The binder covered a patch of beta strands and loops, edged by helices, on an N-acetyltransferase domain-containing protein from Oceanospirillales. Acidic and basic side chains lay close together there, among scattered hydrophobic ones. Structures and effects on binding were all computed with a model, and none was measured.

The target sequence: MNIRNAKDSDLREISRLLYQINSEHHEHAPSVFAIPEDQESDYWRNKVNDIEKLFIAAQLDAKLVGLITATITNNYEVPFLSHHMVCRVGTIVVDVRHRHAGIGRLLMAKAEEWAAKQGANEIRLEVMEFNQRAMSFYANDGYETQSRIMSKWIV

The starting design, an 81-residue minibinder: SPLTPRLQEEIRRLVREYAGEYLRKHPGFRGFEQQFEYLSDLIFDRILREYPGRYPRRELRLKVNAVLIAYLYEQGIISFV

Predicted structure:
């Protein structure tokens, strides 16, 4: 298995993986997530060429079996927040047929390495509440819940 | 190296303008991390395209993200309670 930067020739496989996670989000939380639509190829093409972001893929044979994206943020524009640098994971997905084989852990380890090289002191990600398996995975990997977004329908 | 105050104010204005345009067209934007990354990338790419060579890429990326976080907080989309 090869962990490497994503590239232009990966765009079709990237779309396939994104459709999997977007479909799962809609299926489990249809009041929150819309039915998945095709994503603009220019966006993903630009993103694979952006050297200031993390965009790595796990390749097995001719297929992508996972990907992770991340960016670096700080809070200098919000004076009441700590100003340290934070790596924010935007997307992490592992191909449904290759889950539970340690690919997610490898992708997260690479993101943590990259974040440290960028000068980030913290790595942050978001897990949807319906995804208890992912919550347990990250907890066992040393992640702690920092906050919760609470919601109530009033009509 | 670091952005001059003039360049910082230019980026702040551009990010606020482009984020405002996007939010008016997408009233369902909720600020999930994937949505934040998408909007940040769109704004960053637009600035690079419209002002080629004007801003160093790393400093631009960091300032876009910081201003976008502040803007989303100002708009009530994200919260620090």
């Amino acid at each position: 298995m090869n962990i490497r930067n994503a590239k232009d020739s990966d765009l079709r496989e990237i779309s396939r993986l994104l459709y999997q996670i977007n479909s799962e989000h809609h299926e489990h939380a249809p009041s929150v997530f819309a039915i998945p639509e095709d994503q603009e190829s220019d966006y993903w093409r630009n993103k694979v060429n952006d050297i200031e972001k993390l965009f790595i893929a796990a390749q097995l044979d001719a297929k992508l079996v996972g990907l992770i994206t991340a960016t670096i943020t700080n809070n200098y524009e919000v004076p009441f927040l700590s100003h340290h640098m934070v790596c924010r994971v935007g997307t992490i997905v592992v191909d449904v047929r290759h889950r539970h084989a340690g690919i997610g852990r490898l992708l997260m380890a690479k993101a943590e390495e990259w974040a440290a090289k960028q000068g980030a002191n913290e790595i942050r990600l978001e897990v949807m509440e319906f995804n208890q398996r992912a919550m347990s995975f990250y907890a066992n990997d040393g992640y702690e819940t920092q906050s919760r977004i609470m919601s109530k329908w009033i009509v | 190296s670091p952005l001059t105050p003039r360049l910082q104010e230019e980026i702040r204005r551009l990010v606020r303008e482009y984020a405002g345009e996007y939010l008016r067209k997408h009233p369902g934007f909720r600020g999930f991390e994937q949505q934040f990354e998408y909007l940040s990338d769109l704004i960053f790419d637009r600035i690079l395209r419209e002002y080629p060579g004007r801003y160093p890429r790393r400093e631009l990326r960091l300032k876009v993200n910081a201003v976008l976080i502040a803007y989303l907080y100002e708009q009530g989309i994200i919260s620090f309670v």

Binder helices 2 and 3 made most of the contacts. In each swap below, the changed residue is the binder's and its partners are the target's unless stated otherwise.

Glu37→Arg, in helix 2, was predicted to destabilize the complex severely. The glutamate had formed salt bridges with Lys47 and Lys53, hydrogen-bonded to Thr69 and rested against Gly90. With arginine the model could not place the binder reliably, plausibly because a positive charge now faced the lysines.

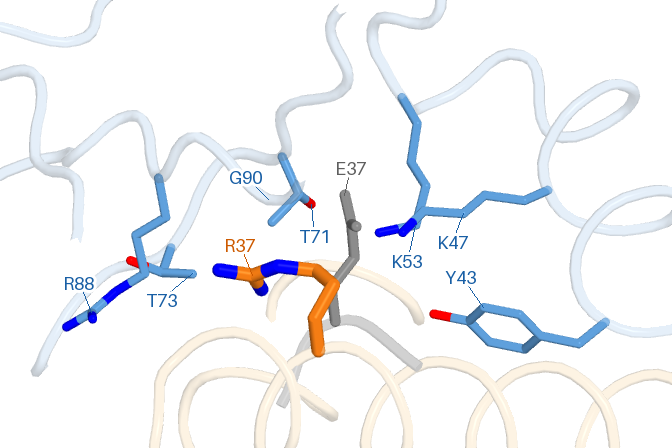
Glu37→Arg near target Lys47, Lys53 and Gly90, with the old side chain gray, the new one orange and the target's residues blue. Only one of the repeated predictions is pictured each time, with dashes for its possible hydrogen bonds; the text goes by what most predictions agree on, which may be fewer bonds.

Ala66→Asn, in helix 3, was expected to give a weaker binder. Alanine had simply leaned on Glu77. Asparagine kept that contact and added hydrogen bonds to Asn74, while the binder's Arg58 lost its bond to the Gln118 backbone. These shifts did not clearly explain the decline.

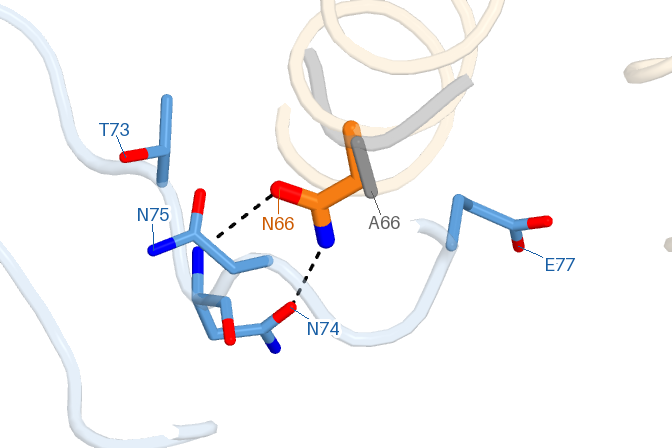
Ala66→Asn beside target Asn74 and Glu77.

With Phe32→Ser/Leu60→Ala, the binder was predicted to bind more weakly. Phe32, in a loop, had nestled against Val32 and Glu126, whereas serine only grazed Glu126. Position 60 in helix 3 had no lasting target contact either way. Lost hydrophobic packing was a likely cause, though the alanine could have affected the fold.

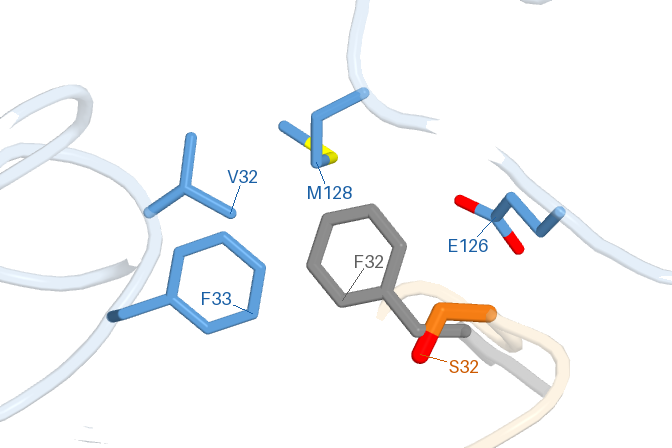
Phe32→Ser near target Val32, Phe33 and Glu126.

Phe32→Leu/Lys63→Ala left predicted binding about the same. Leucine settled against the target's Val32 and Phe33, suggesting that another hydrophobic side chain could serve here. Position 63 in helix 3 gave up its salt bridge to Glu77, which gained a hydrogen bond from the binder's Gln8. The starting sequence remained the working design.

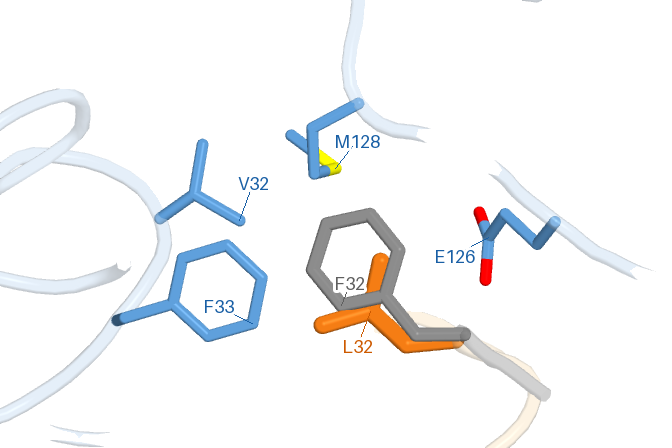
Phe32→Leu near target Val32, Phe33 and Met128.

Glu33→Arg/Leu62→Phe was far less likely to bind, by the model, which found no dependable arrangement of the chains. Glu33 in helix 2 had paired with Arg88 and hydrogen-bonded through its backbone to Glu126, while Leu62 in helix 3 had touched Ile72. Charge repulsion, crowding by the ring, or both could have been responsible.

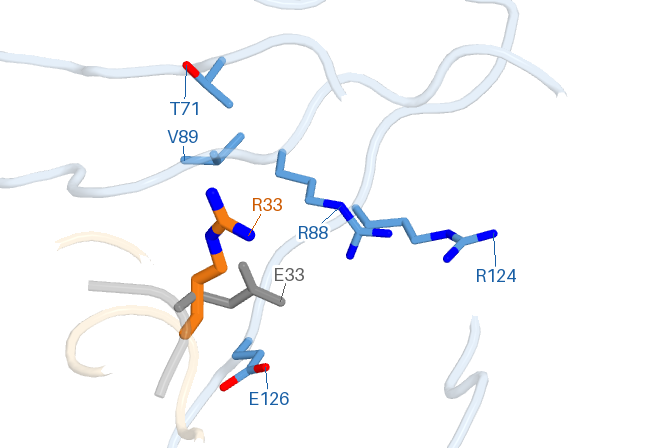
Glu33→Arg near target Arg88 and Glu126.

Ala66→Asp made little difference to predicted stability. Aspartate retained alanine's contact with Glu77 and accepted hydrogen bonds from the backbone of Asn74 and Asn75. As with asparagine, extra bonds brought no benefit, perhaps because polar groups must shed water to form them.

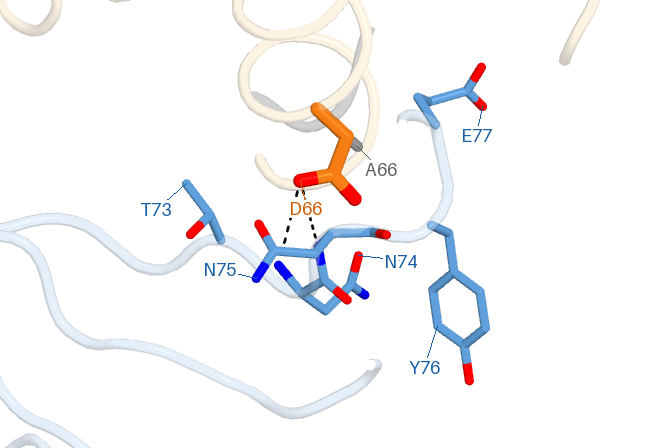
Ala66→Asp beside target Asn74, Asn75 and Glu77.

Leu62→Val was expected to be a much weaker binder, and its position on the target became uncertain. Valine is shorter than leucine and less comfortable in a helix, so it may have failed to reach Ile72 or unsettled helix 3.

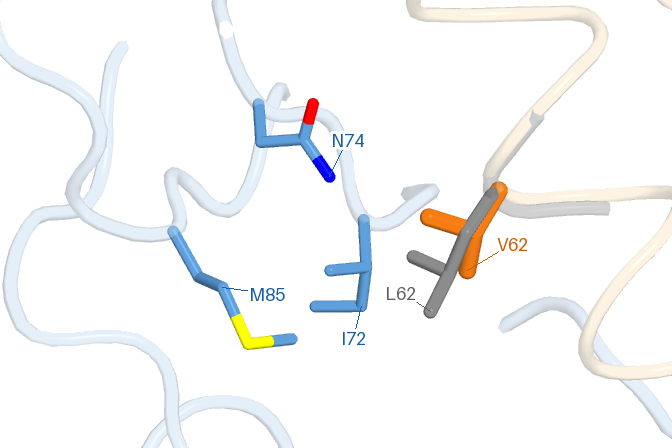
Leu62→Val near target Ile72 and Met85.

Ser79→Pro/Phe80→Asn, in the binder's terminal loop, was predicted to stabilize the complex and became the working design. Serine had made no consistent contact, but proline lay against Ile149. Position 80 left the target's Phe80 and Leu81 to hydrogen-bond with Ser147, while the binder's Val81 took up contact with Leu81 and its Phe32 reached Met128. The tail seemed to have found a better seat, though neither swap could be credited alone.

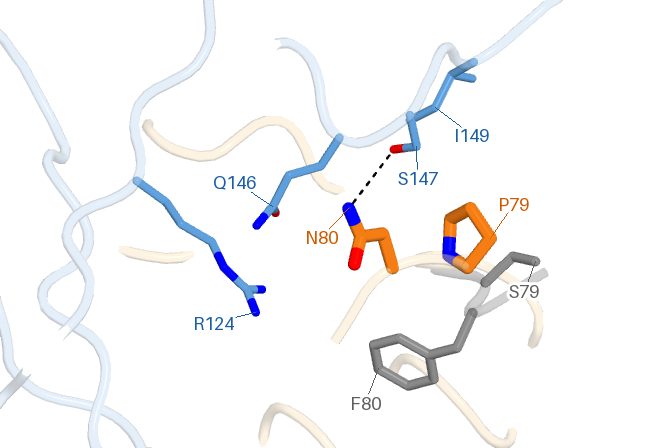
Ser79→Pro/Phe80→Asn near target Ser147 and Ile149, with the old binder laid onto the new pose.

After Asp41→Gly/Asp45→Gly in helix 2, predicted binding was essentially unchanged. Asp41 had hydrogen-bonded to Tyr43 and paired with Lys47 and Lys53, and Asp45 had paired with Lys47. The glycines kept none of this. However, both aspartates had sat near the negative Asp50, and the binder's Glu37 now gained bonds to the backbone of Ala70 and Gly90, so gains may have offset losses.

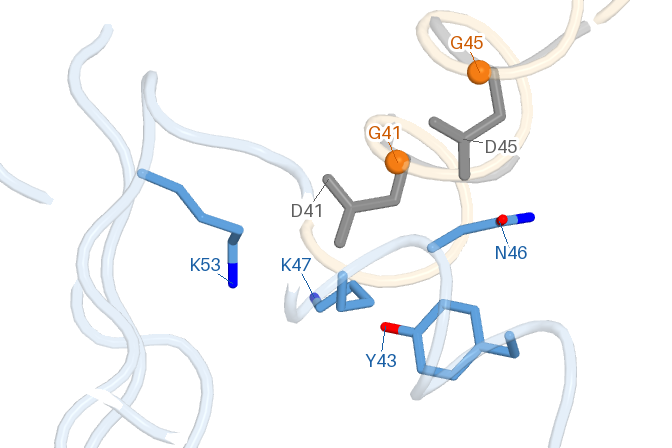
Asp41→Gly/Asp45→Gly near target Tyr43, Lys47 and Lys53.

Arg30→Glu/Glu37→Arg was predicted to bind far more weakly, with no trustworthy docking. Arg30, in a loop, had touched Val32, and Glu37 had held Lys53 and Thr69. Arginine at 37 had already been very costly alone, so the effect of Glu30 remained unclear.

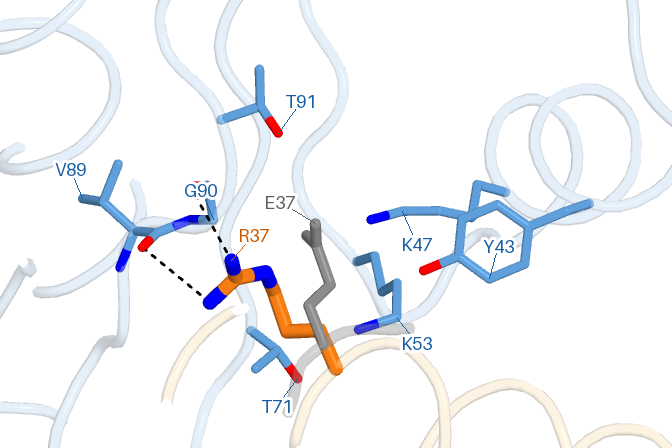
Glu37→Arg near target Lys47, Lys53 and Thr91.

Gln34→Phe/Glu37→Phe, both in helix 2, made binding less likely by the model. Gln34 had only skimmed the target, whereas its replacement met Val32 and Phe33. Phe37 spread across the strand residues Thr71, Arg88, Val89 and Gly90 but could not keep the Lys53 salt bridge or Thr69 hydrogen bond. The added packing apparently fell short of replacing those polar links.

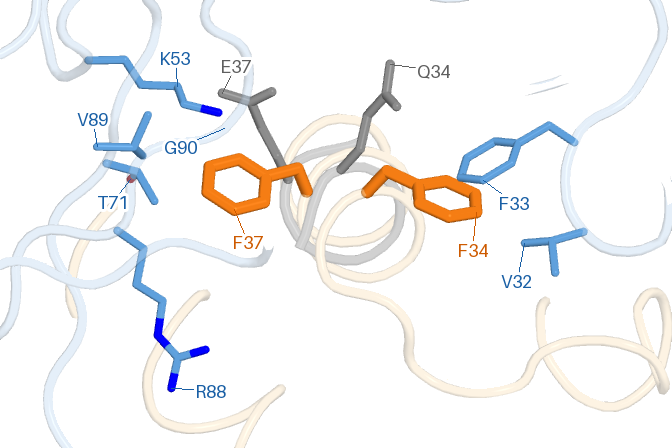
Gln34→Phe/Glu37→Phe among target Val32, Phe33, Lys53 and Arg88.

The model predicted that Arg61→Asp, in helix 3, would greatly destabilize the complex. Arginine had paired with Asp50 and lain against Glu52. Aspartate instead paired with Lys53, which lost its salt bridge to the binder's Glu37. Another negative charge was probably unwelcome so near the target's acidic loop.

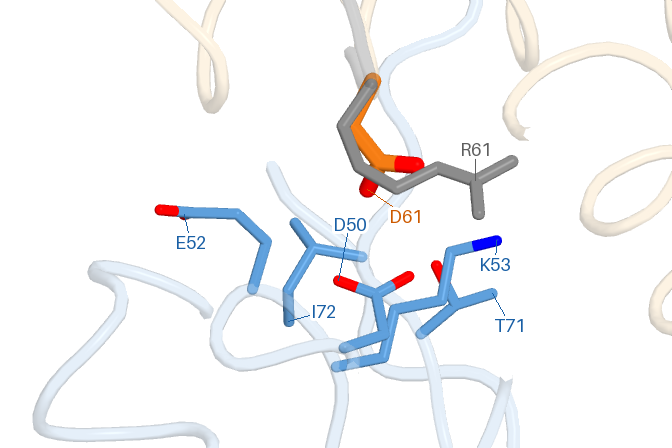
Arg61→Asp near target Asp50, Glu52 and Lys53.

A much weaker binder was expected from Asp41→Tyr. Tyrosine contacted Tyr43 and hydrogen-bonded to Asn46 but gave up the lysine salt bridges. Since the glycine variant had tolerated that loss, the ring's bulk was the likelier problem. Consistent with a shifted fit, the binder's Glu37 left Gly90 and its Phe32 left Met128.

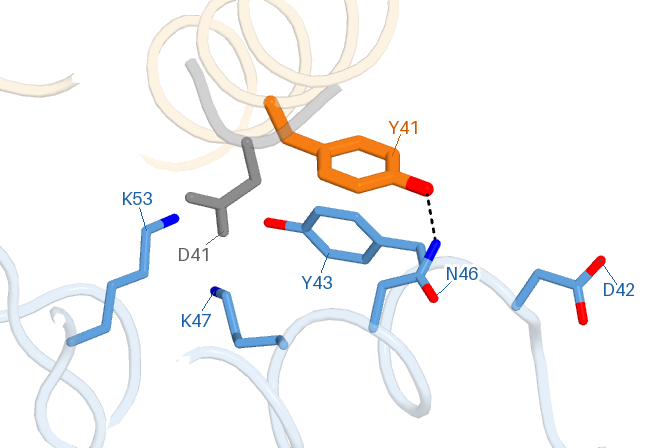
Asp41→Tyr near target Tyr43, Asn46 and Lys47.

Glu37→Pro sharply weakened predicted binding. Proline only brushed Tyr43, Lys53 and Gly90, with no salt bridge or bond to Thr69. Because it lacks a backbone amide hydrogen, it may also have distorted helix 2.

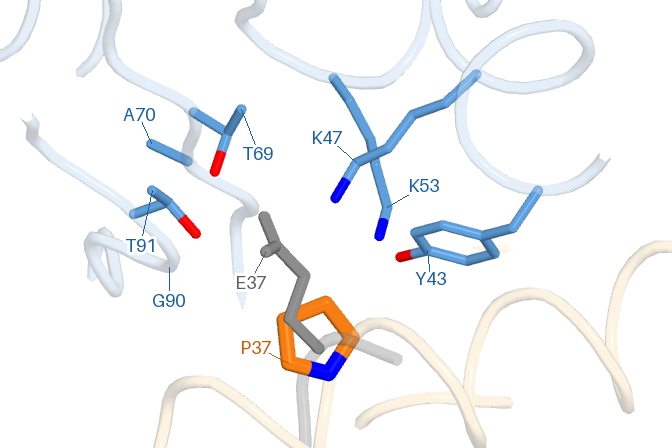
Glu37→Pro near target Lys53, Thr69 and Gly90.

By the model, Arg61→Tyr/Ala70→Phe in helix 3 was much less likely to bind. Tyr61 traded the Asp50 salt bridge for contacts with Lys53, Thr71 and Ile72, and Phe70 added Val78 to alanine's contact with Glu77. Meanwhile the binder's Phe32, Phe36 and Glu37 lost interactions with Glu126, Thr73 and Lys53, respectively. One or both rings may have nudged the binder out of place.

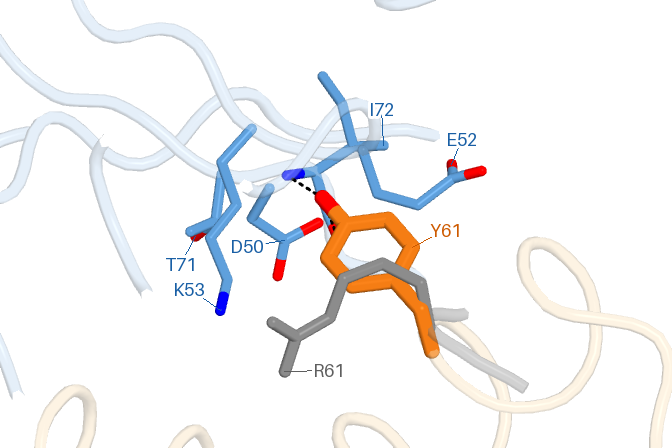
Arg61→Tyr near target Glu52, Lys53 and Ile72.

Glu33→Asp/Arg61→Thr was predicted to bind about as tightly as the working design. The shorter Asp33 lost the Arg88 salt bridge but stayed hydrogen-bonded to Glu126, despite their like charges. Thr61 dropped the Asp50 pairing and touched Lys53, and the binder's Glu37 again lost its bridge to that lysine. None of these bridges seemed indispensable, which suggested that added charge or bulk had mattered more in the earlier variants at 61.

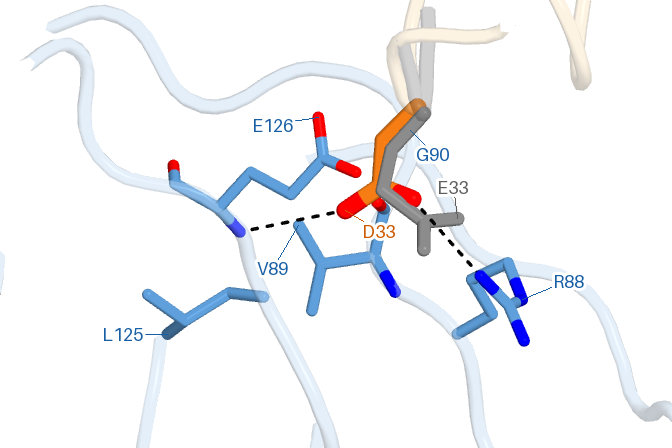
Glu33→Asp near target Arg88 and Glu126.

Asp41→Glu was predicted to bind more tightly and was carried forward into the working design. Glutamate still lay against Tyr43, Lys47 and Lys53 and paired with Lys47, though it lost the Tyr43 hydrogen bond and Lys53 salt bridge. The binder's Glu37 gained packing against Thr69 and a bond to the Ala70 backbone, and its Asp45 no longer sat close to Asp50. The longer, flexible side chain may have let helix 2 settle more comfortably.

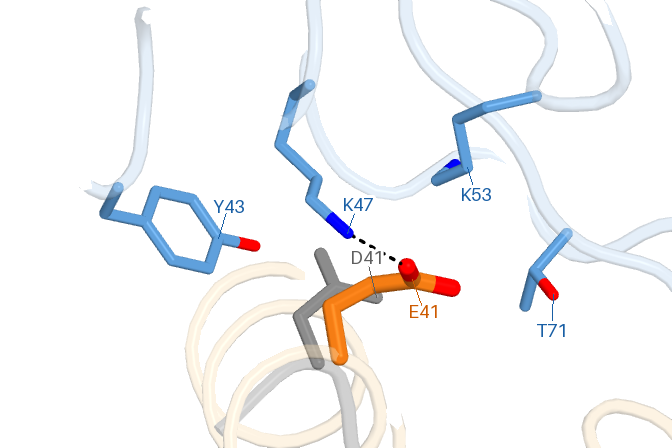
Asp41→Glu near target Tyr43, Lys47 and Lys53.

Gln34→Trp was predicted to destabilize the complex and was not kept. Glutamine had by now formed a hydrogen bond with Asn22. Tryptophan exchanged it for contact with the target's Phe33, while the binder's Phe32 lost touch with both that residue and Glu126. The large ring appeared to compete with its own neighbor.

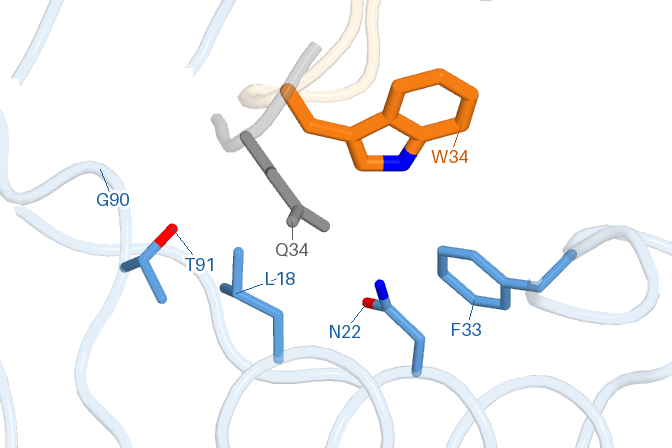
Gln34→Trp near target Asn22 and Phe33.

The best design overall carried Asp41→Glu/Ser79→Pro/Phe80→Asn. It was expected to be a much stronger binder than the start, and its interface was modelled with confidence.

Its sequence: SPLTPRLQEEIRRLVREYAGEYLRKHPGFRGFEQQFEYLSELIFDRILREYPGRYPRRELRLKVNAVLIAYLYEQGIIPNV

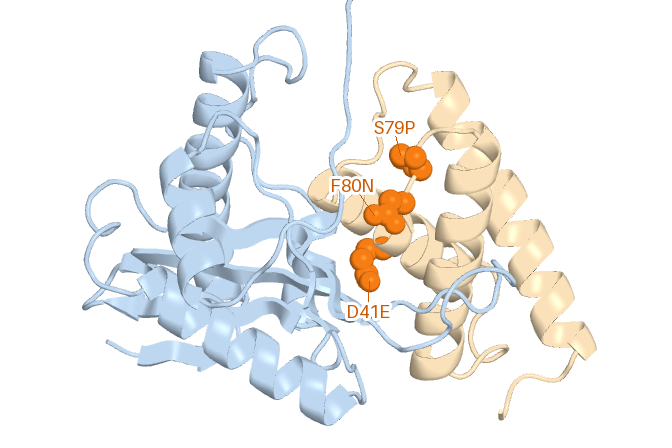
The whole final complex, with the target pale blue, the binder pale orange and the side chains that differ from the start as orange spheres.

For this target, the predictions favored an acidic face on binder helix 2, with Glu37 reaching the target's Lys53, Thr69 and Ala70 and Glu41 beside Tyr43 and Lys47. They also favored a hydrophobic side chain at binder position 32 against the target's Val32 and Phe33, leucine at 62 against Ile72, and Pro79 together with Asn80 in the tail, near Ser147. Position 33 worked with either acid, and 61 with arginine or, in a paired swap, threonine. Binder Asn65 bonded to the strand at Thr71 and Ile72 but was never varied.

The model argued against arginine or proline at binder position 37, aspartate at 61, valine at 62, asparagine at 66 and large rings at 34 or 41. Variants with rings at 37, 61, 62 or 70 also fared poorly, though always alongside another swap. Extra contacts often brought no predicted gain, particularly when neighboring residues lost theirs.